# Side-chain changes at a nanobody interface with a nucleotidyltransferase domain

The target was a nucleotidyltransferase domain-containing protein. Its binding site comprised one face of a helix, a neighbouring strand and nearby loops.

Target sequence: MKKAQKIKKIPYLNYYEDRFINELIEKIKNLYPNIKKIILYGSKARGDFLEDSDIDLLFVVEKAIDKKTKFLIYDLISELEIKYTVLVSVVFACEEDFKTKKINFLSNIKKEGILLWLRE

Starting nanobody sequence: EVQLLESGGGEVQPGGSLRLSCAASGFTFITLYSSWYRQAPGKQREWVSVITRKGSTYYAESVKGRFTISRDNAKNTLYLQMSSLRAEDTAVYYCAKLAVTDDGTLKTYWGQGTLVTVKP

The two are predicted to dock like this:
């Protein structure tokens, strides 16, 4: 009897958005060791999204990320956006800032955010 | 101040042609792709076409062979050449740019739209 392979379901994401997230995570975890977490926030995390709402993503990094590395990540994201026909907004935050909740934006993400991936 | 301003909309007969322009101003950051969307009365906004940073172009099936996306990077202007227009092409057309903000955030910027009406 074959084991059924279950697809991780993320609330309020459609089929194409879920596939976008899965491919993004696979590429990010293998290529960018400085990235420690990926968190979904905003309307798609809360469930109050409009039909054309962006996927709002927070990338939590251990150390400040340089411009060249950001650009490579953004290039990857832009190609995946086209592939899956989705819209994405990306913000980076250092792990220390995220832990201390010094900014209201990050505090709200801790309350409403959905952890998509965490590096072991 | 960052702005995207569409122009070139208007009324045309079926089978006619229009060229839409989208002038970007106040942009001091890198664009990863530029795209056209449209929204017909009572319908969801739908993707029409995209041109990537590297110059690759992609089209929605409904406009393939009739619409051509292009850009002039020196003038920071995006174009949509529309030919063989049909009644179902009637919509407000929006340009959009995926770009990196001055603070390093990846974000999509939208224009205000230009109306295209194809007379029955």
């Amino acid at each position: 009897m074959k084991k059924a392979q279950k697809i991780k379901k993320i609330p309020y994401l459609n089929y194409y958005e879920d596939r976008f997230i899965n491919e993004l995570i696979e590429k990010i975890k293998n290529l960018y060791p400085n990235i420690k977490k990926i968190i979904l926030y905003g309307s798609k995390a809360r469930g109050d999204f409009l039909e054309d709402s962006d996927i709002d993503l927070l990338f939590v990094v251990e150390k400040a990320i340089d411009k060249k590395t950001k650009f490579l990540i953004y290039d990857l994201i832009s190609e995946l956006e086209i592939k899956y026909t989705v819209l994405v907004s990306v913000v980076f935050a250092c792990e220390e800032d995220f832990k201390t909740k010094k900014i209201n934006f990050l505090s709200n993400i801790k309350k409403e955010g959905i952890l998509l991936w965490l590096r072991e | 101040e960052v702005q995207l301003l569409e122009s070139g909309g208007g009324e045309v007969q079926p089978g006619g042609s229009l060229r839409l322009s989208c002038a970007a101003s106040g942009f001091t950051f890198i664009t990863l792709y530029s795209s056209w969307y449209r929204q017909a009365p009572g319908k969801q906004r739908e993707w029409v076409s995209v041109i990537t940073r590297k110059g690759s172009t992609y089209y929605a099936e409904s406009v393939k062979g009739r619409f051509t996306i292009s850009r002039d990077n020196a003038k920071n202007t995006l174009y949509l050449q529309m030919s063989s227009l049909r009644a179902e092409d009637t919509a407000v057309y929006y340009c959009a740019k995926l770009a990196v903000t001055d603070d390093g955030t990846l974000k999509t910027y939208w224009g205000q739209g230009t109306l295209v009406t194809v007379k029955p």

All structures and effects on binding described here were computed, and none was tested experimentally. Residues were numbered sequentially along each chain, without an antibody scheme. Each candidate was made from and compared with the template, the best design up to that point.

Initially, the binder's CDR1 and CDR2 loops lay against the target helix from F71 to I82, while CDR3 reached both the helix and the strand around V90. The framework contacted target E51, D52, T85 and L87.

## The helix face and the CDR3 tip

After changes of L to V at position 32, Y to D at position 33 and R to Y at position 53, candidate 1 was predicted to hold the target far more loosely than the template did. Binder L32 and Y33 had covered the helix, with Y33 hydrogen-bonded to target E81, and binder R53 had paired with target D75. No reliable pose emerged. Lost packing and an acid near E81 may both have contributed.

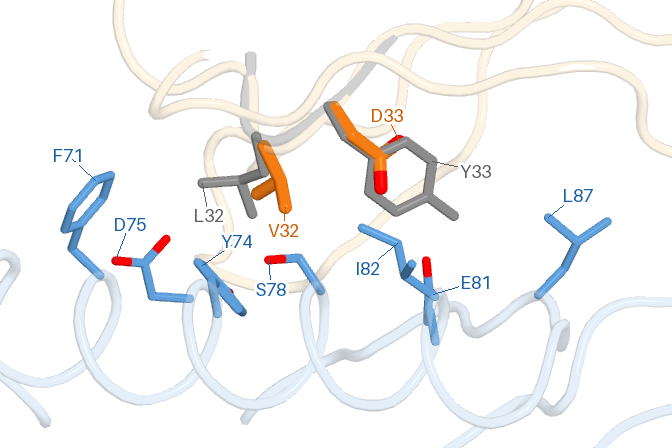
Y to D at position 33 and L to V at position 32, overlaid on the template pose, with old side chains gray, new ones orange and target residues, including Y74 and E81, blue. The close-ups each come from a single predicted structure, whose polar contacts are dashed; the text follows the consensus of the predictions, so the two can differ.

In candidate 2, G to D at position 104 greatly strengthened predicted binding. The CDR3 glycine had made a backbone hydrogen bond to target Y74. Aspartate instead formed a salt bridge with target K70 and met target F92 through packing and a backbone hydrogen bond, plausibly anchoring the loop tip. Target S89 lost a hydrogen bond to binder L106 but gained contact with binder K107. This became the template.

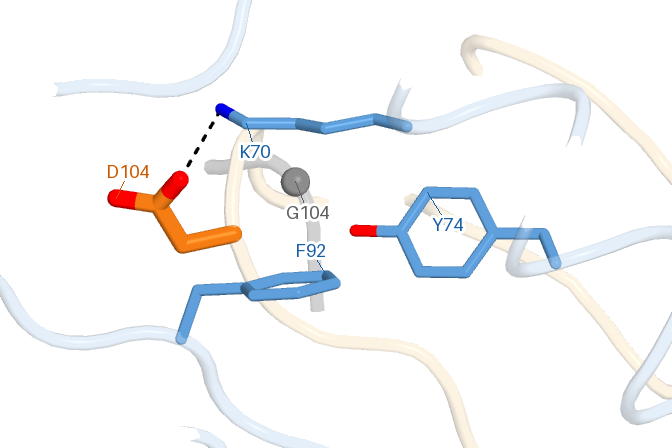
G to D at position 104, with target K70, Y74 and F92.

According to the model, L to F at position 32 with Y to K at position 58 probably enhanced recognition in candidate 3. Leucine had touched target Y74 and S78 in the template, and the broader ring also reached F71 and D75. Binder position 58 only grazed target I82 with either side chain, so aromatic packing was the likelier explanation, although the changes were not separated. Both were carried forward.

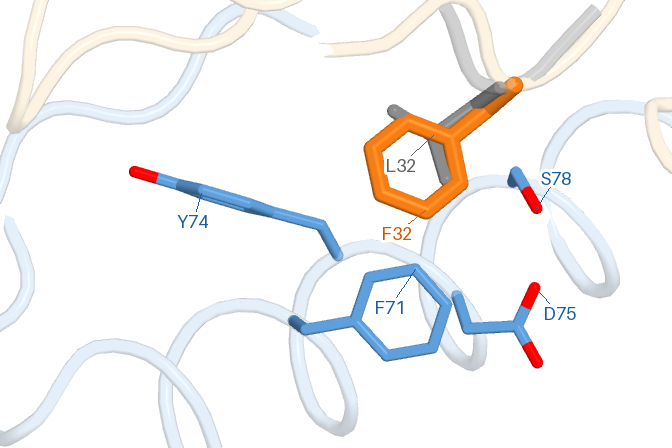
L to F at position 32, with target F71, Y74, D75 and S78.

## Between the helix and the strand

With F to P at position 32 and L to G at position 98, candidate 4 was expected to hold on much more loosely than the template. The changes removed the ring lying on the helix and the CDR3 leucine resting on target S78 and E81, and the binder could not be placed with confidence. Proline and glycine may also have disturbed the loop shapes.

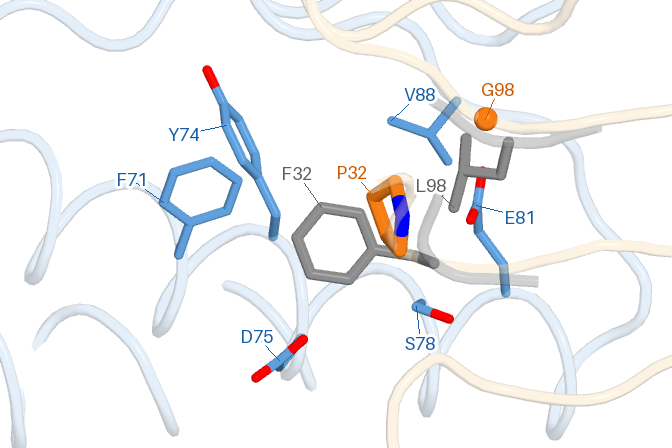
F to P at position 32 and L to G at position 98, with target Y74, S78 and E81.

On its own, L to A at position 98 sharply weakened computed binding in candidate 5. Alanine no longer reached target S78 and E81, and binder L106 lost its packing on target I77 and V90 and its backbone bond to V90. L98 therefore appeared to support its CDR3 neighbour.

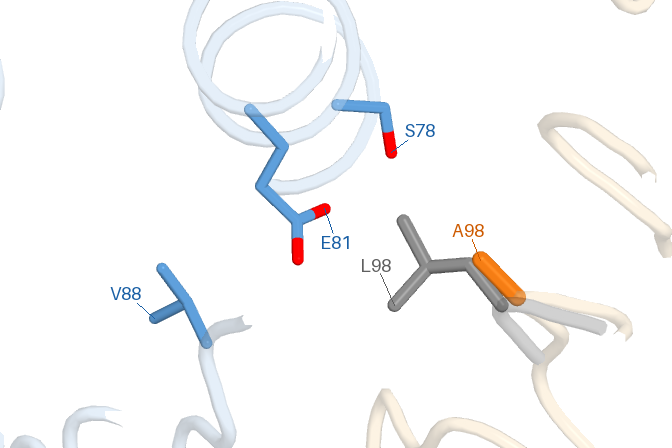
L to A at position 98, with target S78, E81 and V88.

The model indicated that L to W at position 106 probably impaired recognition severely in candidate 6. Leucine had fitted among target Y74, I77 and V90, whereas tryptophan yielded no dependable pose. The indole may have been too bulky for that space.

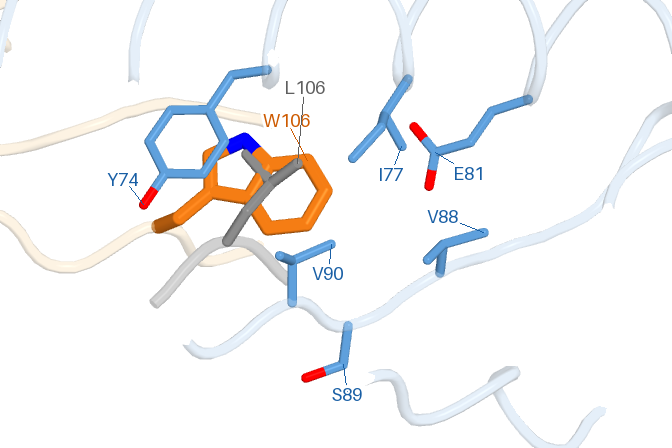
L to W at position 106, with target Y74, I77 and V90.

## CDR1 and CDR3 along the helix

After D to G at position 104, candidate 7 was predicted to hold on about as tightly as the template, which was retained. The reversal gave up target K70 and F92 but restored the backbone bond to Y74, while binder K58 and T105 gained packing on target I82 and V91, respectively. These gains may have compensated, suggesting that the value of aspartate depended on the surrounding sequence.

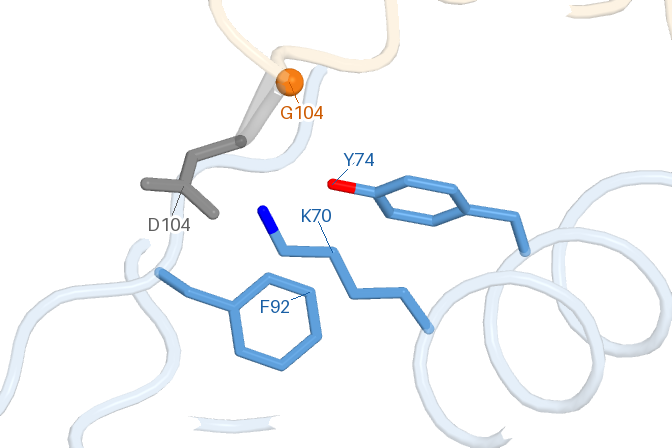
D to G at position 104, with target K70, Y74 and F92.

In candidate 8, F to G at position 32 and Y to F at position 33 greatly weakened modelled binding. One change removed a ring from the helix face and the other removed the hydroxyl suited to bonding with target E81. No reliable pose was found, and the share of each change was unresolved.

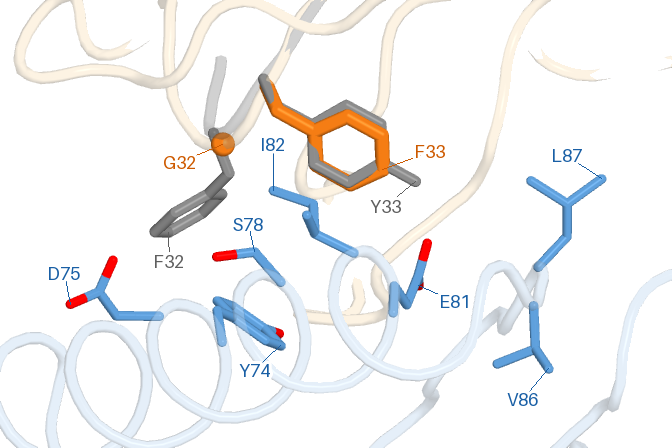
F to G at position 32 and Y to F at position 33, overlaid on the template pose near target Y74, S78 and E81.

By the model's estimate, F to L at position 32 with D to P at position 104 probably impaired recognition greatly in candidate 9. Leucine lost target F71, and proline packed on target K67 and K70 without the salt bridge or the F92 backbone bond. Binder W47 and L106 also lost packing on target T85 and V90, respectively, suggesting a wider disturbance.

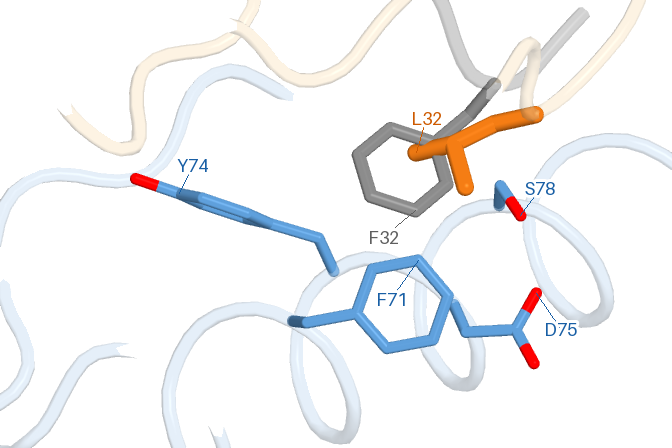
F to L at position 32, with target F71, Y74, D75 and S78.

Following Y to W at position 33, V to W at position 100 and D to N at position 103, candidate 10 had about the same predicted grip as the template and was not adopted. Binder W33 kept the hydrogen bond to target E81, and W100 spread beyond target Y74 to K67, K70 and F71. The neutral N103, however, lost the bonds that aspartate had made with K70, possibly cancelling the added packing.

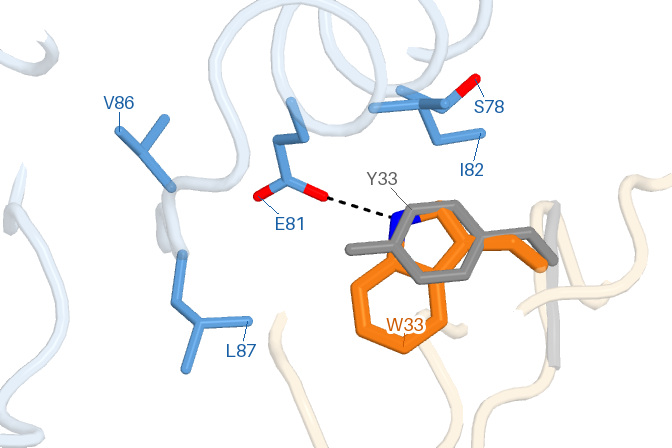
Y to W at position 33, with target S78, E81, I82 and L87.

The computed effect of F to W at position 32, in candidate 11, was to weaken binding. Tryptophan touched the same helix residues and added a hydrogen bond to target D75, but binder R53 lost its packing on target F71. The larger ring may have crowded this neighbour.

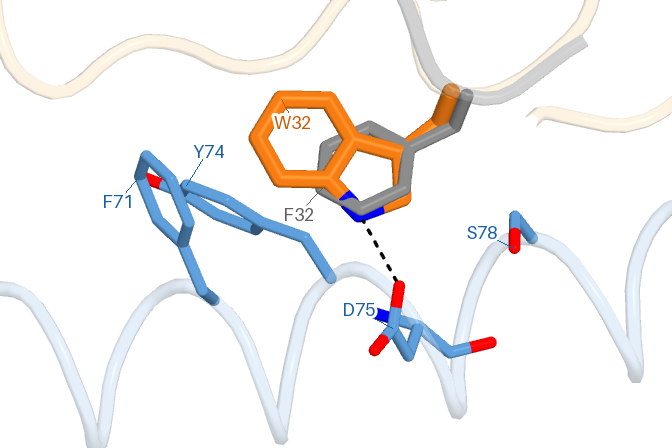
F to W at position 32, with target F71, Y74, D75 and S78.

## Around target E81 and the strand

In the model, Y to D at position 33 with L to Y at position 98 probably impaired recognition severely, and candidate 12 had no credible pose. Both original residues had packed on target S78 and E81. As in candidate 1, aspartate may have been repelled by E81, although crowding by the new tyrosine was also possible.

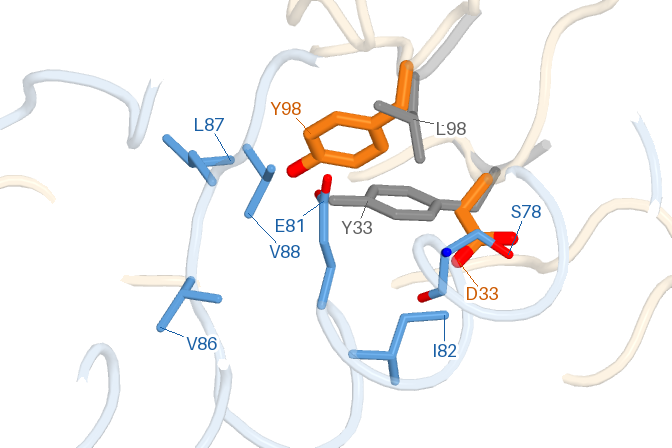
Y to D at position 33 and L to Y at position 98, overlaid on the template pose near target S78, E81 and I82.

After F to R at position 32, L to R at position 98 and L to N at position 106, candidate 13 was expected to hold on about as tightly as the template. The pose shifted, with binder R32 pairing with target E81, R98 with target D54, and N106 bonding to the backbone of target V90. These polar contacts apparently offset reduced hydrophobic packing and the separation of binder Q44 from target E51. The template was kept.

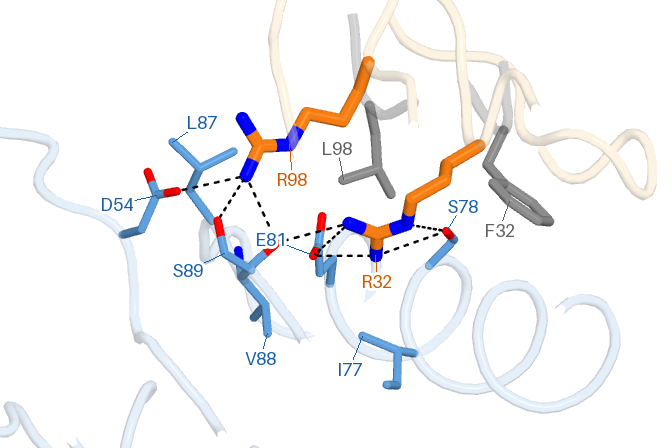
F to R at position 32 and L to R at position 98, with target D54, E81, V88 and S89.

In candidate 14, T to E at position 108 greatly weakened predicted binding. This CDR3 threonine had rested on target L87, and glutamate gave no trustworthy pose. A negative charge was plausibly ill suited to a hydrophobic contact near target D54 and E81.

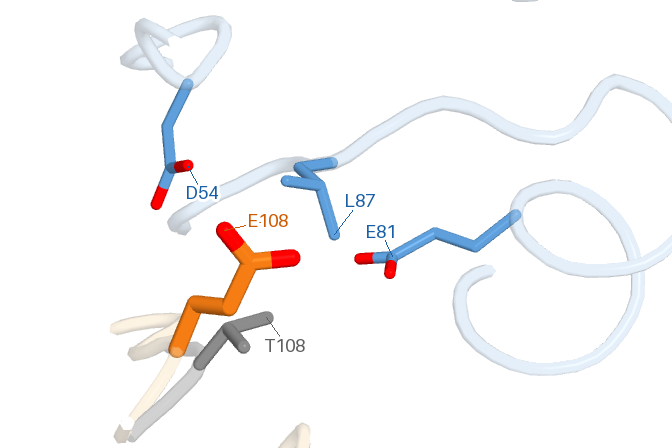
T to E at position 108, overlaid on the template pose near target D54, E81 and L87.

The model suggested that L to A at position 98, L to Y at position 106 and K to R at position 107 probably enhanced recognition in candidate 15. Binder Y106 kept the leucine's contacts, extended to target S78 and E81, and hydrogen-bonded to E81, while R107 touched target S89 as lysine had. Tyrosine seemed to fill the space vacated by binder L98, which would explain why alanine was tolerated here but not alone. All three changes entered the template.

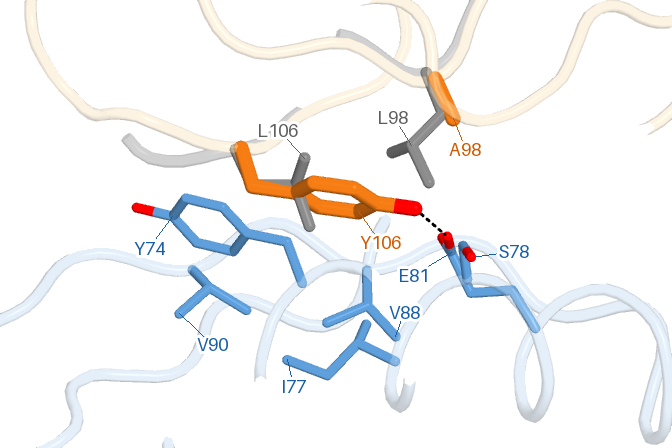
L to Y at position 106 and L to A at position 98, with target I77, S78, E81 and V90.

With F to R at position 32 and Y to K at position 106, candidate 16 was predicted to hold on far more loosely than the template. Both new residues formed salt bridges with target E81, and lysine also paired with target D54, but much of the helix packing and the backbone bond to target V90 disappeared. Charge pairing apparently could not replace the rings here.

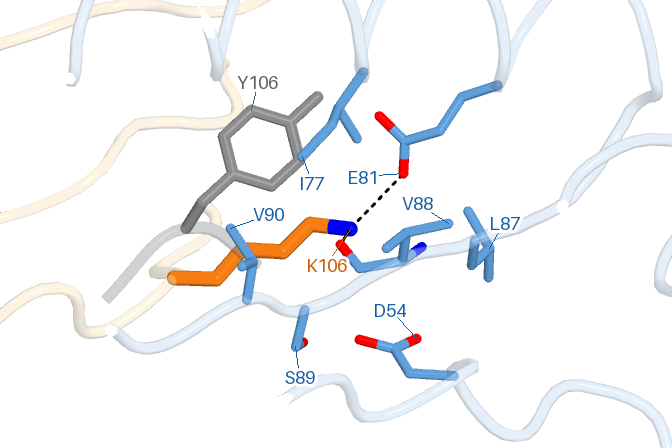
Y to K at position 106, with target D54, E81, V88 and V90.

Together, F to R at position 32 and Y to F at position 33 weakened computed binding in candidate 17. Arginine paired with target D75 but left Y74 and S78, while phenylalanine kept the tyrosine's packing without its hydrogen bond to target E81. Either loss could have mattered.

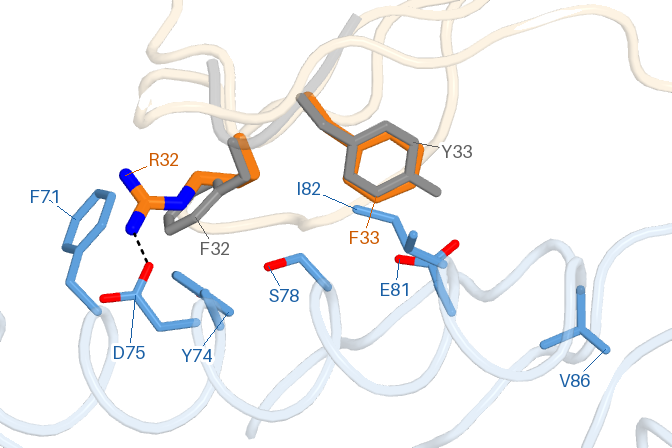
F to R at position 32 and Y to F at position 33, with target F71, D75, S78 and E81.

As modelled, Y to N at position 106 probably impaired recognition greatly in candidate 18. Asparagine retained only target Y74, and binder D104 switched its salt bridge from target K70 to K67. With alanine at position 98, the small side chain probably left the space between helix and strand unfilled.

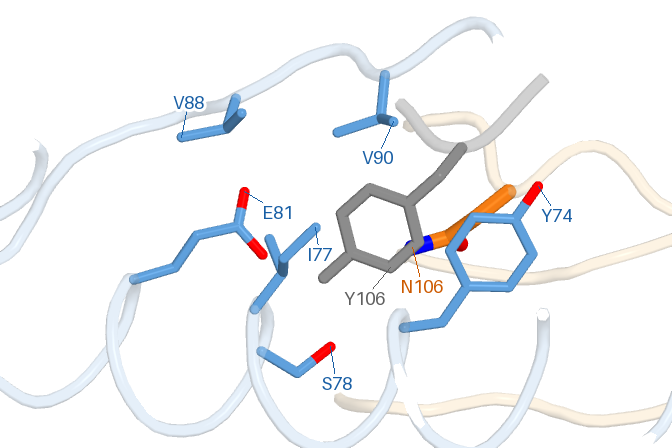
Y to N at position 106, with target Y74, I77, E81 and V90.

## The whole interface

Candidate 15 was the best design overall, with predicted binding far stronger than that of the starting nanobody. It differed from the start by F32, K58, A98, D104, Y106 and R107.

Final sequence: EVQLLESGGGEVQPGGSLRLSCAASGFTFITFYSSWYRQAPGKQREWVSVITRKGSTKYAESVKGRFTISRDNAKNTLYLQMSSLRAEDTAVYYCAKAAVTDDDTYRTYWGQGTLVTVKP

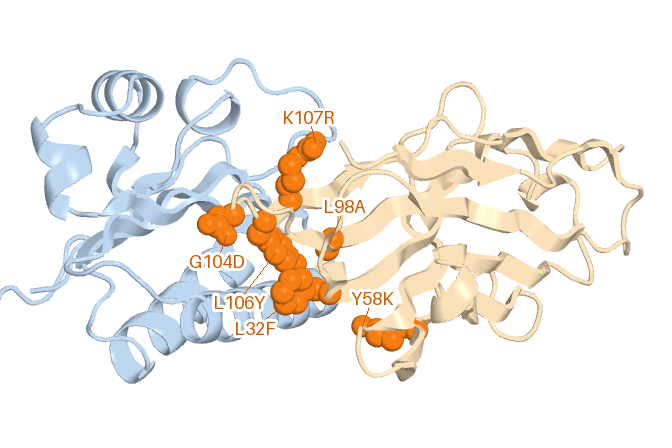
The final complex, with the target pale blue, the binder pale orange and side chains that differ from the start shown as orange spheres.

The predictions favored aromatic cover of the helix, with phenylalanine at binder position 32 against target F71 and Y74, and a ring at position 33 able to donate a hydrogen bond to target E81. Positions 98 and 106 appeared to work as a pair, best served by alanine beside a tyrosine that reached E81 and kept the backbone bond to target V90. Aspartate at position 104, near target K70, helped greatly at first but was dispensable in a later background. Binder Q44, R45 and R53 met the target acids E51, D52 and D75, although their contributions were not isolated.

The predictions disfavored designs with acids at position 33 or 108, tryptophan at 32 or 106, or a smaller residue at 98 or 106 without compensating bulk. Exchanging central packing for salt bridges at best matched the template's predicted binding.